# Mutations in a minibinder against an Ase inhibitor-like protein

The target was an Ase inhibitor-like protein from lamiids, possibly a single domain of it.

Target sequence: MSLRIPYPPCVSGLSSDGDICGTGYKSVWPNTLGMDGKQAKEIIEKDNPLVTGVIISPGFYVSHDFCCNRVWVFVDKHHKVSVVPKVG

Starting binder sequence: HIRIELNGIRSVEEVQERVYDFKVDLDEKDERLLDLFYDILEEREVMIVPYLSKKSGLYVLEVRPRDPNRPLDLSREEERILREVLRRFKEFVQ

Structure prediction before any mutation:
């Protein structure tokens, strides 16, 4: 079976606080706040072809590393984006 | 220790996809249980930590306090609820 892996490994930046990904693509999505999580993920991945949006359910810990190829999409219990998504 | 090991999961991102489907399924079957689960996470400031166990090679979901310096201070009933939801999730994923 040939599977595409939708969750690429982390491409780390220089530090946990500040990373210079330097891609030229969009890196923050304030306009997705309150949007359905799946819809937000689609917009994010369309706007930046180098990232994978990862929807995070309430109560889950996420790593505190910084990844140039990742956007955490935090959602509330109604599956609405609750924190402005950004690369990291 | 409140934790489960998951077979057939290949990444933290995959855990989150299965969590989404599971919460929809659980809400249809037992909405009250899901509400209690969320209440416990918020009121007791605990979180679900997904990680890859190097010992077993399996992904794990473990309940931890958000403040690592505080003990996990759950009542017996709260612990039962968290364990039941995690048990159901494990069955759902297999």
């Amino acid at each position: 079976m040939s599977l595409r892996i939708p969750y690429p490994p982390c491409v780390s930046g220089l530090s946990s606080d500040g990373d210079i990904c330097g891609t030229g693509y969009k890196s923050v999505w304030p306009n997705t706040l309150g949007m359905d999580g799946k819809q937000a993920k689609e917009i994010i991945e369309k706007d930046n072809p180098l990232v994978t949006g990862v929807i995070i359910s309430p109560g889950f810990y996420v790593s505190h590393d910084f990844c140039c190829n990742r956007v955490w999409v935090f959602v509330d219990k109604h599956h609405k984006v609750s924190v402005v998504p950004k690369v990291g | 220790h409140i934790r489960i090991e998951l077979n057939g999961i290949r990444s933290v991102e995959e855990v989150q996809e299965r969590v989404y489907d599971f919460k929809v399924d659980l809400d249809e079957k037992d909405e009250r249980l899901l509400d209690l689960f969320y209440d416990i996470l918020e009121e007791r400031e605990v979180m679900i930590v997904p990680y890859l166990s190097k010992k077993s090679g399996l992904y794990v979901l473990e309940v931890r306090p958000r403040d690592p310096n505080r003990p996990l201070d759950l009542s017996r009933e709260e612990e039962r609820i968290l364990r039941e939801v995690l048990r159901r999730f494990k069955e759902f994923v297999q």

All structures and binding effects described here were predicted by computation, and none was measured.

## Trial 1: R66Y

With R66Y, predicted binding was about the same as for the starting design, which remained the baseline. The arginine, in a binder loop, had only grazed target G59, and the tyrosine made no steady contact, suggesting a peripheral position.

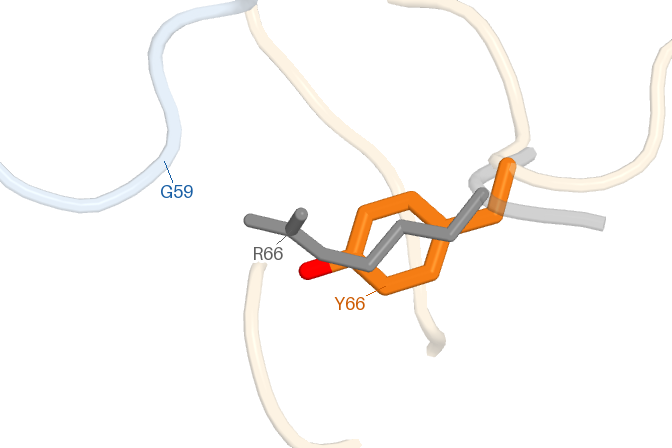
R66Y beside target G59, with the old side chain in gray, the new one in orange and target residues in blue. In every panel, a dashed line is a polar contact in that particular model; the discussion ignores those that don't recur across predictions.

## Trial 2: Q16H

The Q16H variant was predicted to bind more tightly and became the baseline. In the binder's first helix, Q16 had packed against target I55, I56 and F60 and hydrogen-bonded to the backbone of target S57. Histidine gave up that bond and the I55 contact, kept I56 and F60, and reached target V54. Binder K23 also came to rest on target S57. A compact, flat ring may have suited this hydrophobic patch better than a flexible amide.

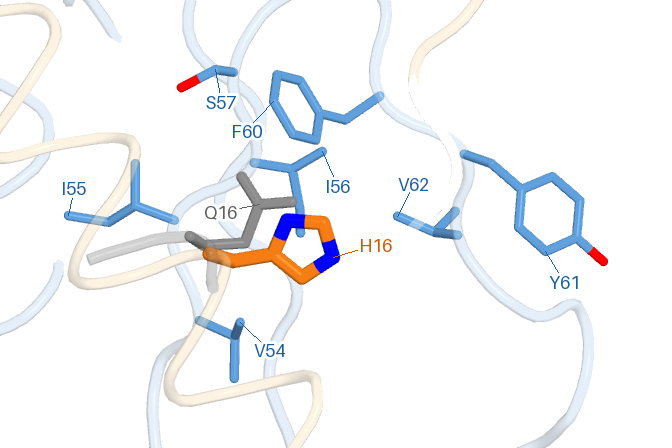
Q16H among target V54, I55, I56, S57 and F60.

## Trial 3: V24A

V24A left predicted binding essentially unchanged and was not kept. Shortening this first-helix side chain removed most of its contact with target H79, but binder K23 now leaned on that histidine and may have compensated.

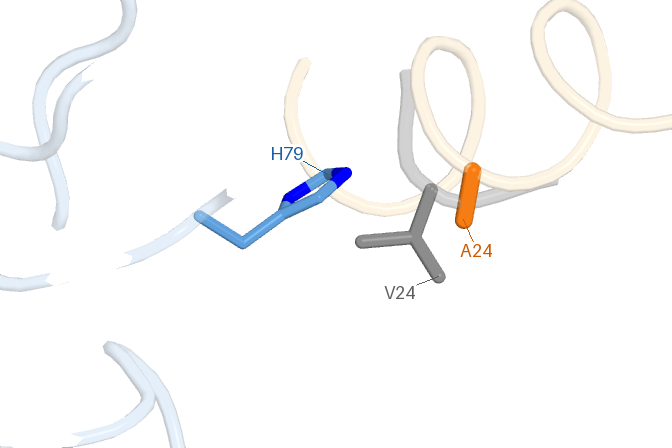
V24A next to target H79.

## Trial 4: E13S and H16I

Together, E13S and H16I were predicted to make binding far weaker, and both were discarded. In the baseline, both first-helix residues touched target V54, and binder H16 also covered target I56 and F60. The variant had no reliable bound structure, so its contacts could not be read, nor could the loss be assigned to either mutation.

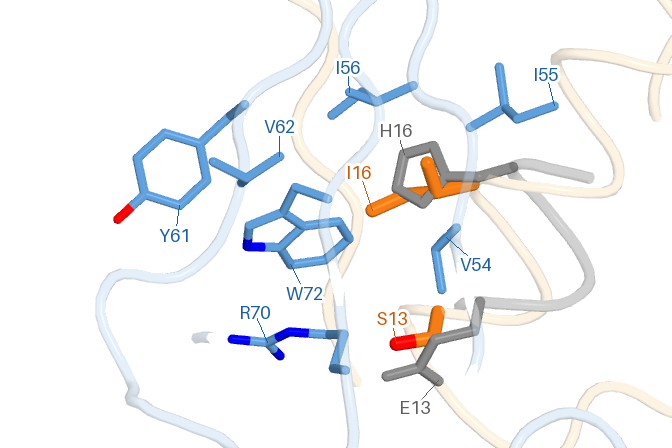
E13S and H16I near target V54, I55, I56 and R70.

## Trial 5: H16F and D21E

A binder carrying H16F and D21E was predicted to bind more weakly, so the baseline stood. Phenylalanine met the same target residues as histidine: V54, I56 and F60. Further along the helix, D21 had formed a salt bridge with target K38, whereas the longer glutamate found no steady partner. The lost bridge or the larger, nonpolar ring could have been responsible.

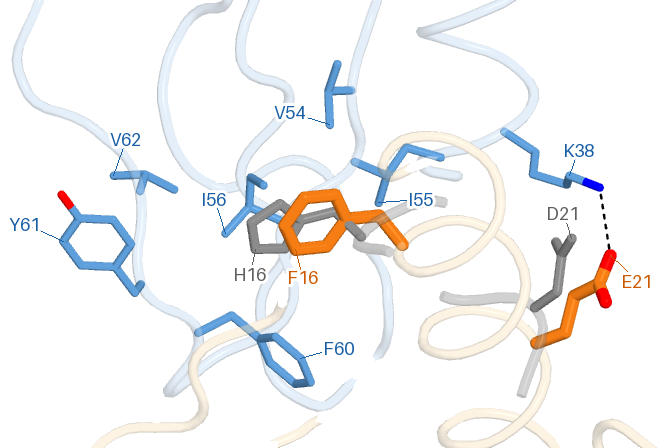
H16F and D21E with target K38, V54, I56 and F60.

## Trial 6: Y20L

Y20L made little difference to predicted binding and was set aside. The first-helix tyrosine had hydrogen-bonded to target D36 and packed against target K38, I55, V75 and H79; leucine kept only I55. Binder D21 also lost its bridge to target K38, and binder V24 its contact with target H79. New contacts may have offset these losses: binder E13 hydrogen-bonded to target Y7 and touched target P8, while binder K23 hydrogen-bonded to target S57.

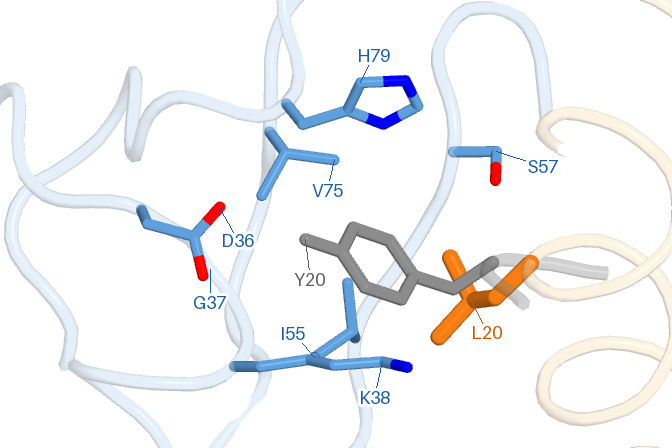
Y20L with target D36, K38, I55, V75 and H79.

## Trial 7: V24S and V49Y

The combination of V24S and V49Y was predicted to bind about as tightly as the baseline and was not adopted. Like alanine before it, serine at position 24 only brushed target H79. On the binder's second strand, tyrosine lay against target Y61 as valine had, with no evident benefit from its ring. Binder Y20 lost its hydrogen bond to target D36.

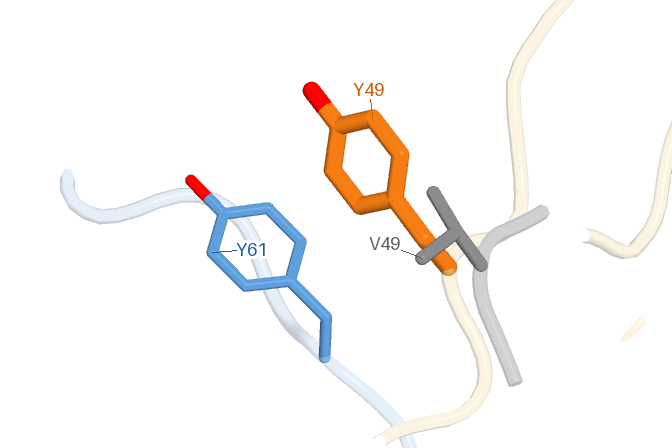
V49Y beside target Y61.

## Trial 8: E13K and E14I

With E13K and E14I, the binder was predicted to bind far more weakly, and the pair was rejected. In the first helix, E13 had rested on target V54, while E14 had no steady contact. No dependable pose emerged for the variant. Replacing two acids, one with a base, may have been unfavorable near the target's lysines and arginines, but neither mutation was tested alone.

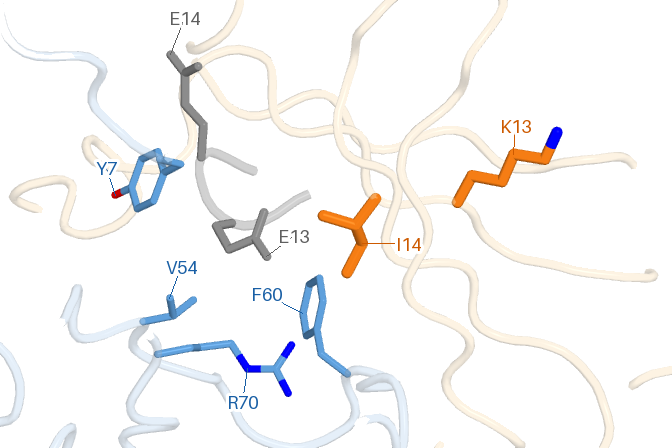
E13K and E14I, laid onto the baseline pose, near target Y7, V54, F60 and R70.

## Trial 9: E14F and I48T

Predicted binding was also far weaker with E14F and I48T, and neither was retained. Binder E14 had no stable partner, but I48, on the second strand, formed backbone-to-backbone hydrogen bonds with target G59 and Y61 and packed against target F60. The variant could not be placed with confidence. A smaller, polar threonine may have covered F60 poorly, although a cost from replacing E14 could not be excluded.

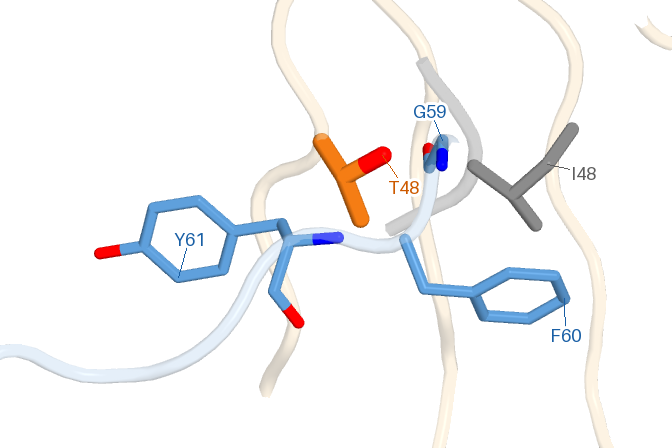
I48T, laid onto the baseline pose, beside target G59, F60 and Y61.

## Trial 10: H16I and E17W

The variant with H16I and E17W was predicted to bind far more weakly and was dropped. The first-helix mutations removed the histidine from target V54, I56 and F60 and put a bulky ring where glutamate had skimmed target K41. The bound arrangement was again uncertain. Both H16I variants fared this way, hinting that a β-branched residue fitted poorly there, though each carried a second mutation.

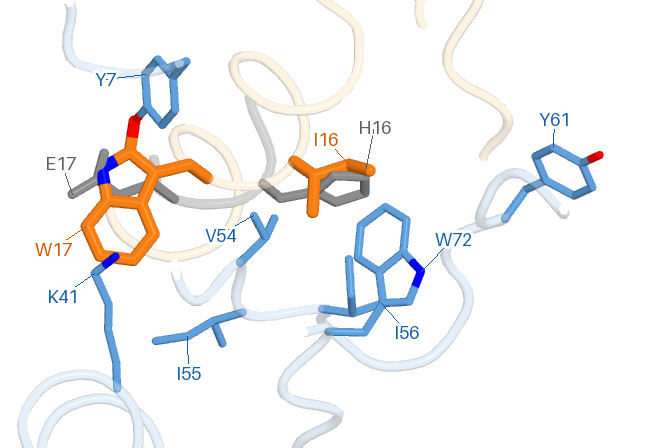
H16I and E17W with target Y7, K41, V54 and I56.

## Trial 11: L6V and V15L

L6V and V15L gave a variant predicted to bind far more tightly, and it became the baseline. Neither position, in the first strand and first helix respectively, touched the target steadily before or after. Elsewhere, binder V12 gained contact with target P8, and binder E17 packed against target K38 and formed a salt bridge with it. Trading bulk between the two sites may have adjusted how the helix sat in the binder, an indirect effect that could not be credited to either mutation alone.

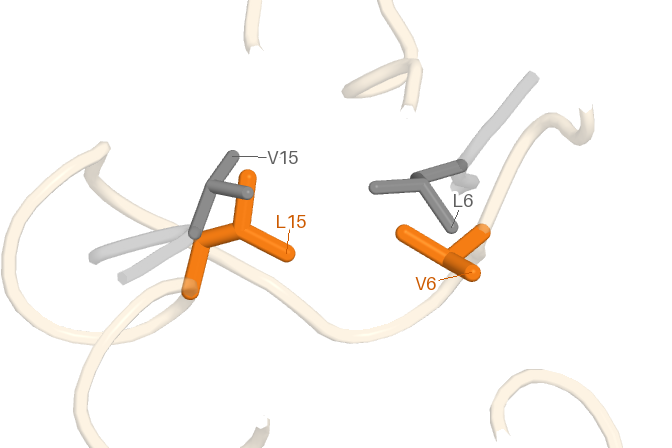
L6V and V15L, with no target residue close enough to be drawn.

## Trial 12: D21Q and I48V

Introducing D21Q and I48V led to far weaker predicted binding, and the baseline was unchanged. Neutral glutamine lost the salt bridge from binder position 21 to target K38. Valine preserved the backbone bonds to target G59 and Y61 and the contact with target F60.

The first helix also changed partners. Binder V12 left target P8, and binder E13 abandoned target T52 and a salt bridge with target K41 for one with target R70. Binder E17 and P50 gained contacts with target Y7 and Y61, respectively. Since the D21 bridge had vanished without net cost in trial 6, this wider rearrangement may have mattered more.

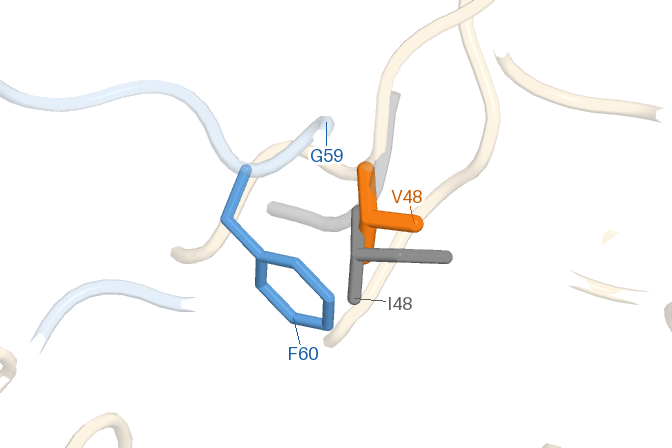
I48V beside target G59 and F60.

## Trial 13: H16R and L41W

The H16R and L41W variant was predicted to bind far more weakly and was not carried forward. Arginine kept target I56 and hydrogen-bonded to the backbone of target Y61, but lost target V54 and F60. In the second helix, tryptophan packed against target P58 and G59, which leucine had only grazed. Binder V12 again left target P8, and binder E13 moved from target K41 and T52 to Y7 and P8. Either large side chain may have displaced the first helix.

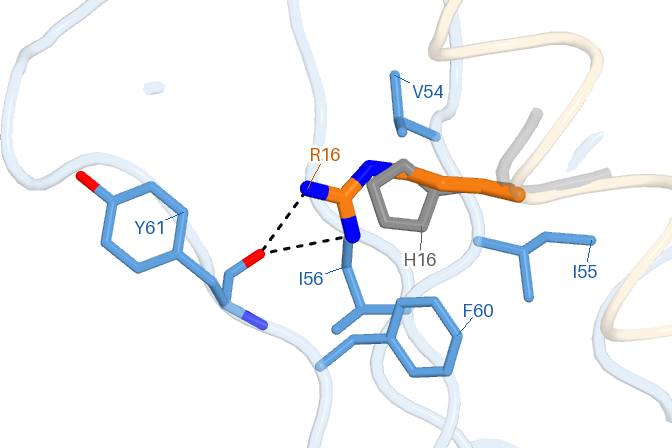
H16R with target V54, I56, F60 and Y61.

## Trial 14: P50I

No clear change in predicted binding followed P50I, and proline was kept. Both residues packed against target F60 from the second strand, suggesting that either nonpolar side chain sufficed. Binder K23 gained a hydrogen bond to the backbone of target P58, without net benefit.

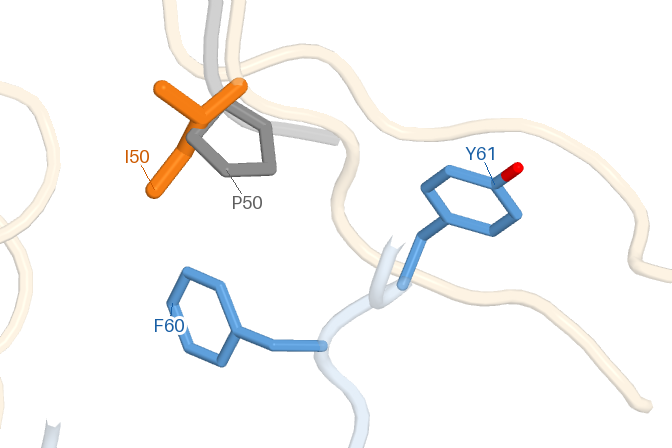
P50I beside target F60 and Y61.

## Trial 15: K23N and E78D

With K23N and E78D, the binder was predicted to bind more tightly, and both entered the baseline. The first-helix lysine had rested against target S57, whereas the shorter asparagine hydrogen-bonded to it. Binder L41 also settled onto target G59. Position 78, in the third helix, made no steady contact in either form. K23N was thus the likelier contributor, but it was not isolated.

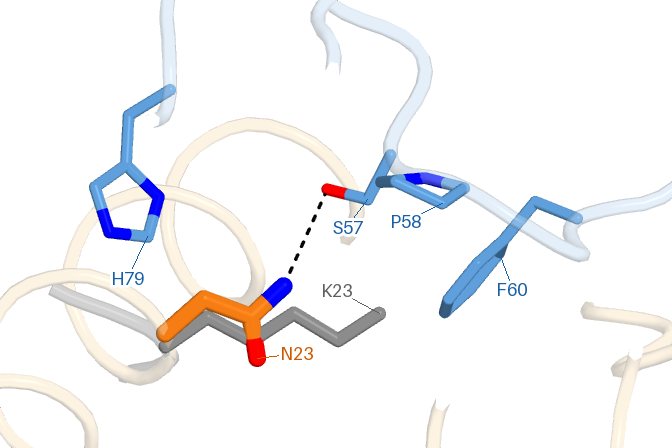
K23N with target S57, P58, F60 and H79.

## Trial 16: E13F

E13F was predicted to weaken binding and was rejected. Phenylalanine retained the packing against target T52 and V54 and removed a like-charge approach to target E45, but could not form the salt bridge with target K41. Binder E17 switched its bridge and packing from target K38 to K41, and binder Y20 gained a hydrogen bond to target D36. The acid at position 13 therefore seemed worth keeping despite the nearby negative charge.

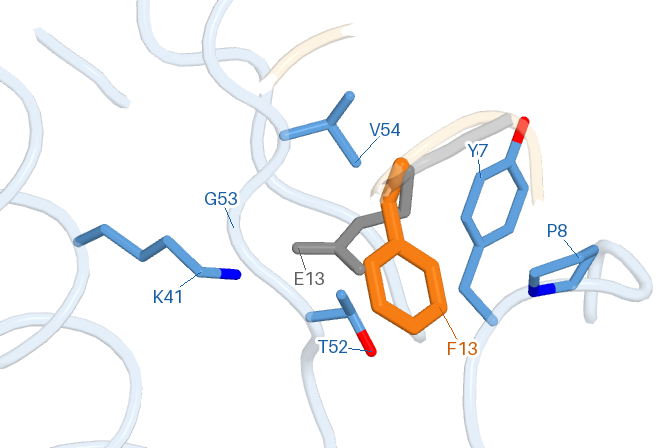
E13F with target K41, T52 and V54.

## Trial 17: N23L and R32E

The variant with N23L and R32E was predicted to bind about as well as the baseline and was not taken up. Leucine lost the hydrogen bond to target S57 and made only glancing contact with it and target H79. Binder P50 also left target F60. Position 32, in the second helix, had no steady contact with either charge. The S57 bond thus appeared dispensable, unless R32E masked its loss.

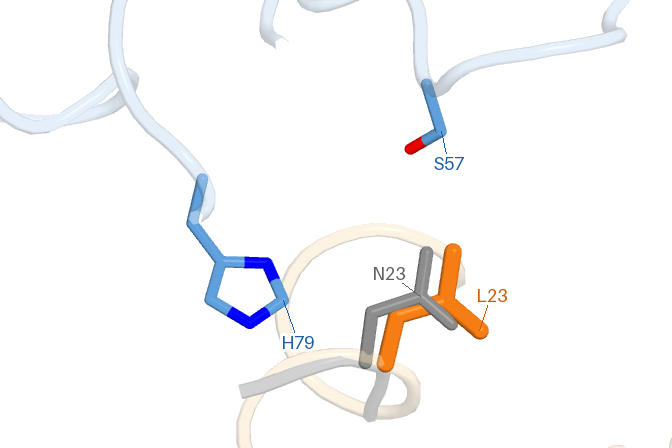
N23L near target S57 and H79.

## Final design

The best design came from trial 15 and carried L6V, V15L, Q16H, K23N and E78D. It was predicted to bind far more tightly than the starting design, with a confidently modelled interface.

Final binder sequence: HIRIEVNGIRSVEELHERVYDFNVDLDEKDERLLDLFYDILEEREVMIVPYLSKKSGLYVLEVRPRDPNRPLDLSREDERILREVLRRFKEFVQ

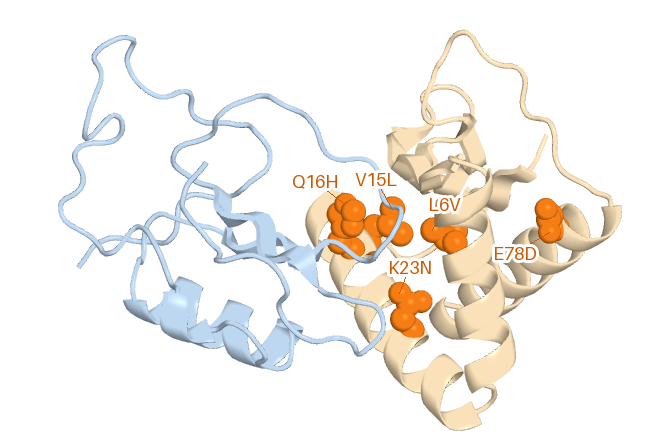
The whole final complex, with the target in pale blue, the binder in pale orange and side chains that differ from the start as orange spheres.

## What the predictions favored

The predictions favored covering the target's hydrophobic V54, I56 and F60. Histidine was the best residue tried at binder position 16, while binder V19, I48, P50 and L61 gave F60 further nonpolar partners. Binder I48 also paired its backbone with target G59 and Y61, flanked by binder M47 and V49 on the Y61 side chain.

Acids on the first helix suited the target's lysines, with binder E13 facing K41 and binder E17 and D21 facing K38. Binder V6 with L15 was favored despite making no steady target contact, as was N23 with D78. Binder positions 20, 23, 24, 49, 50 and 66 tolerated the alternatives tried, even where contacts were lost.

The changes to avoid were loss of the acid at binder position 13; isoleucine, arginine or phenylalanine at 16; smaller residues at 48; and replacement of E14 or D21. Only E13F was tested alone, so the other cautions rested on paired mutations.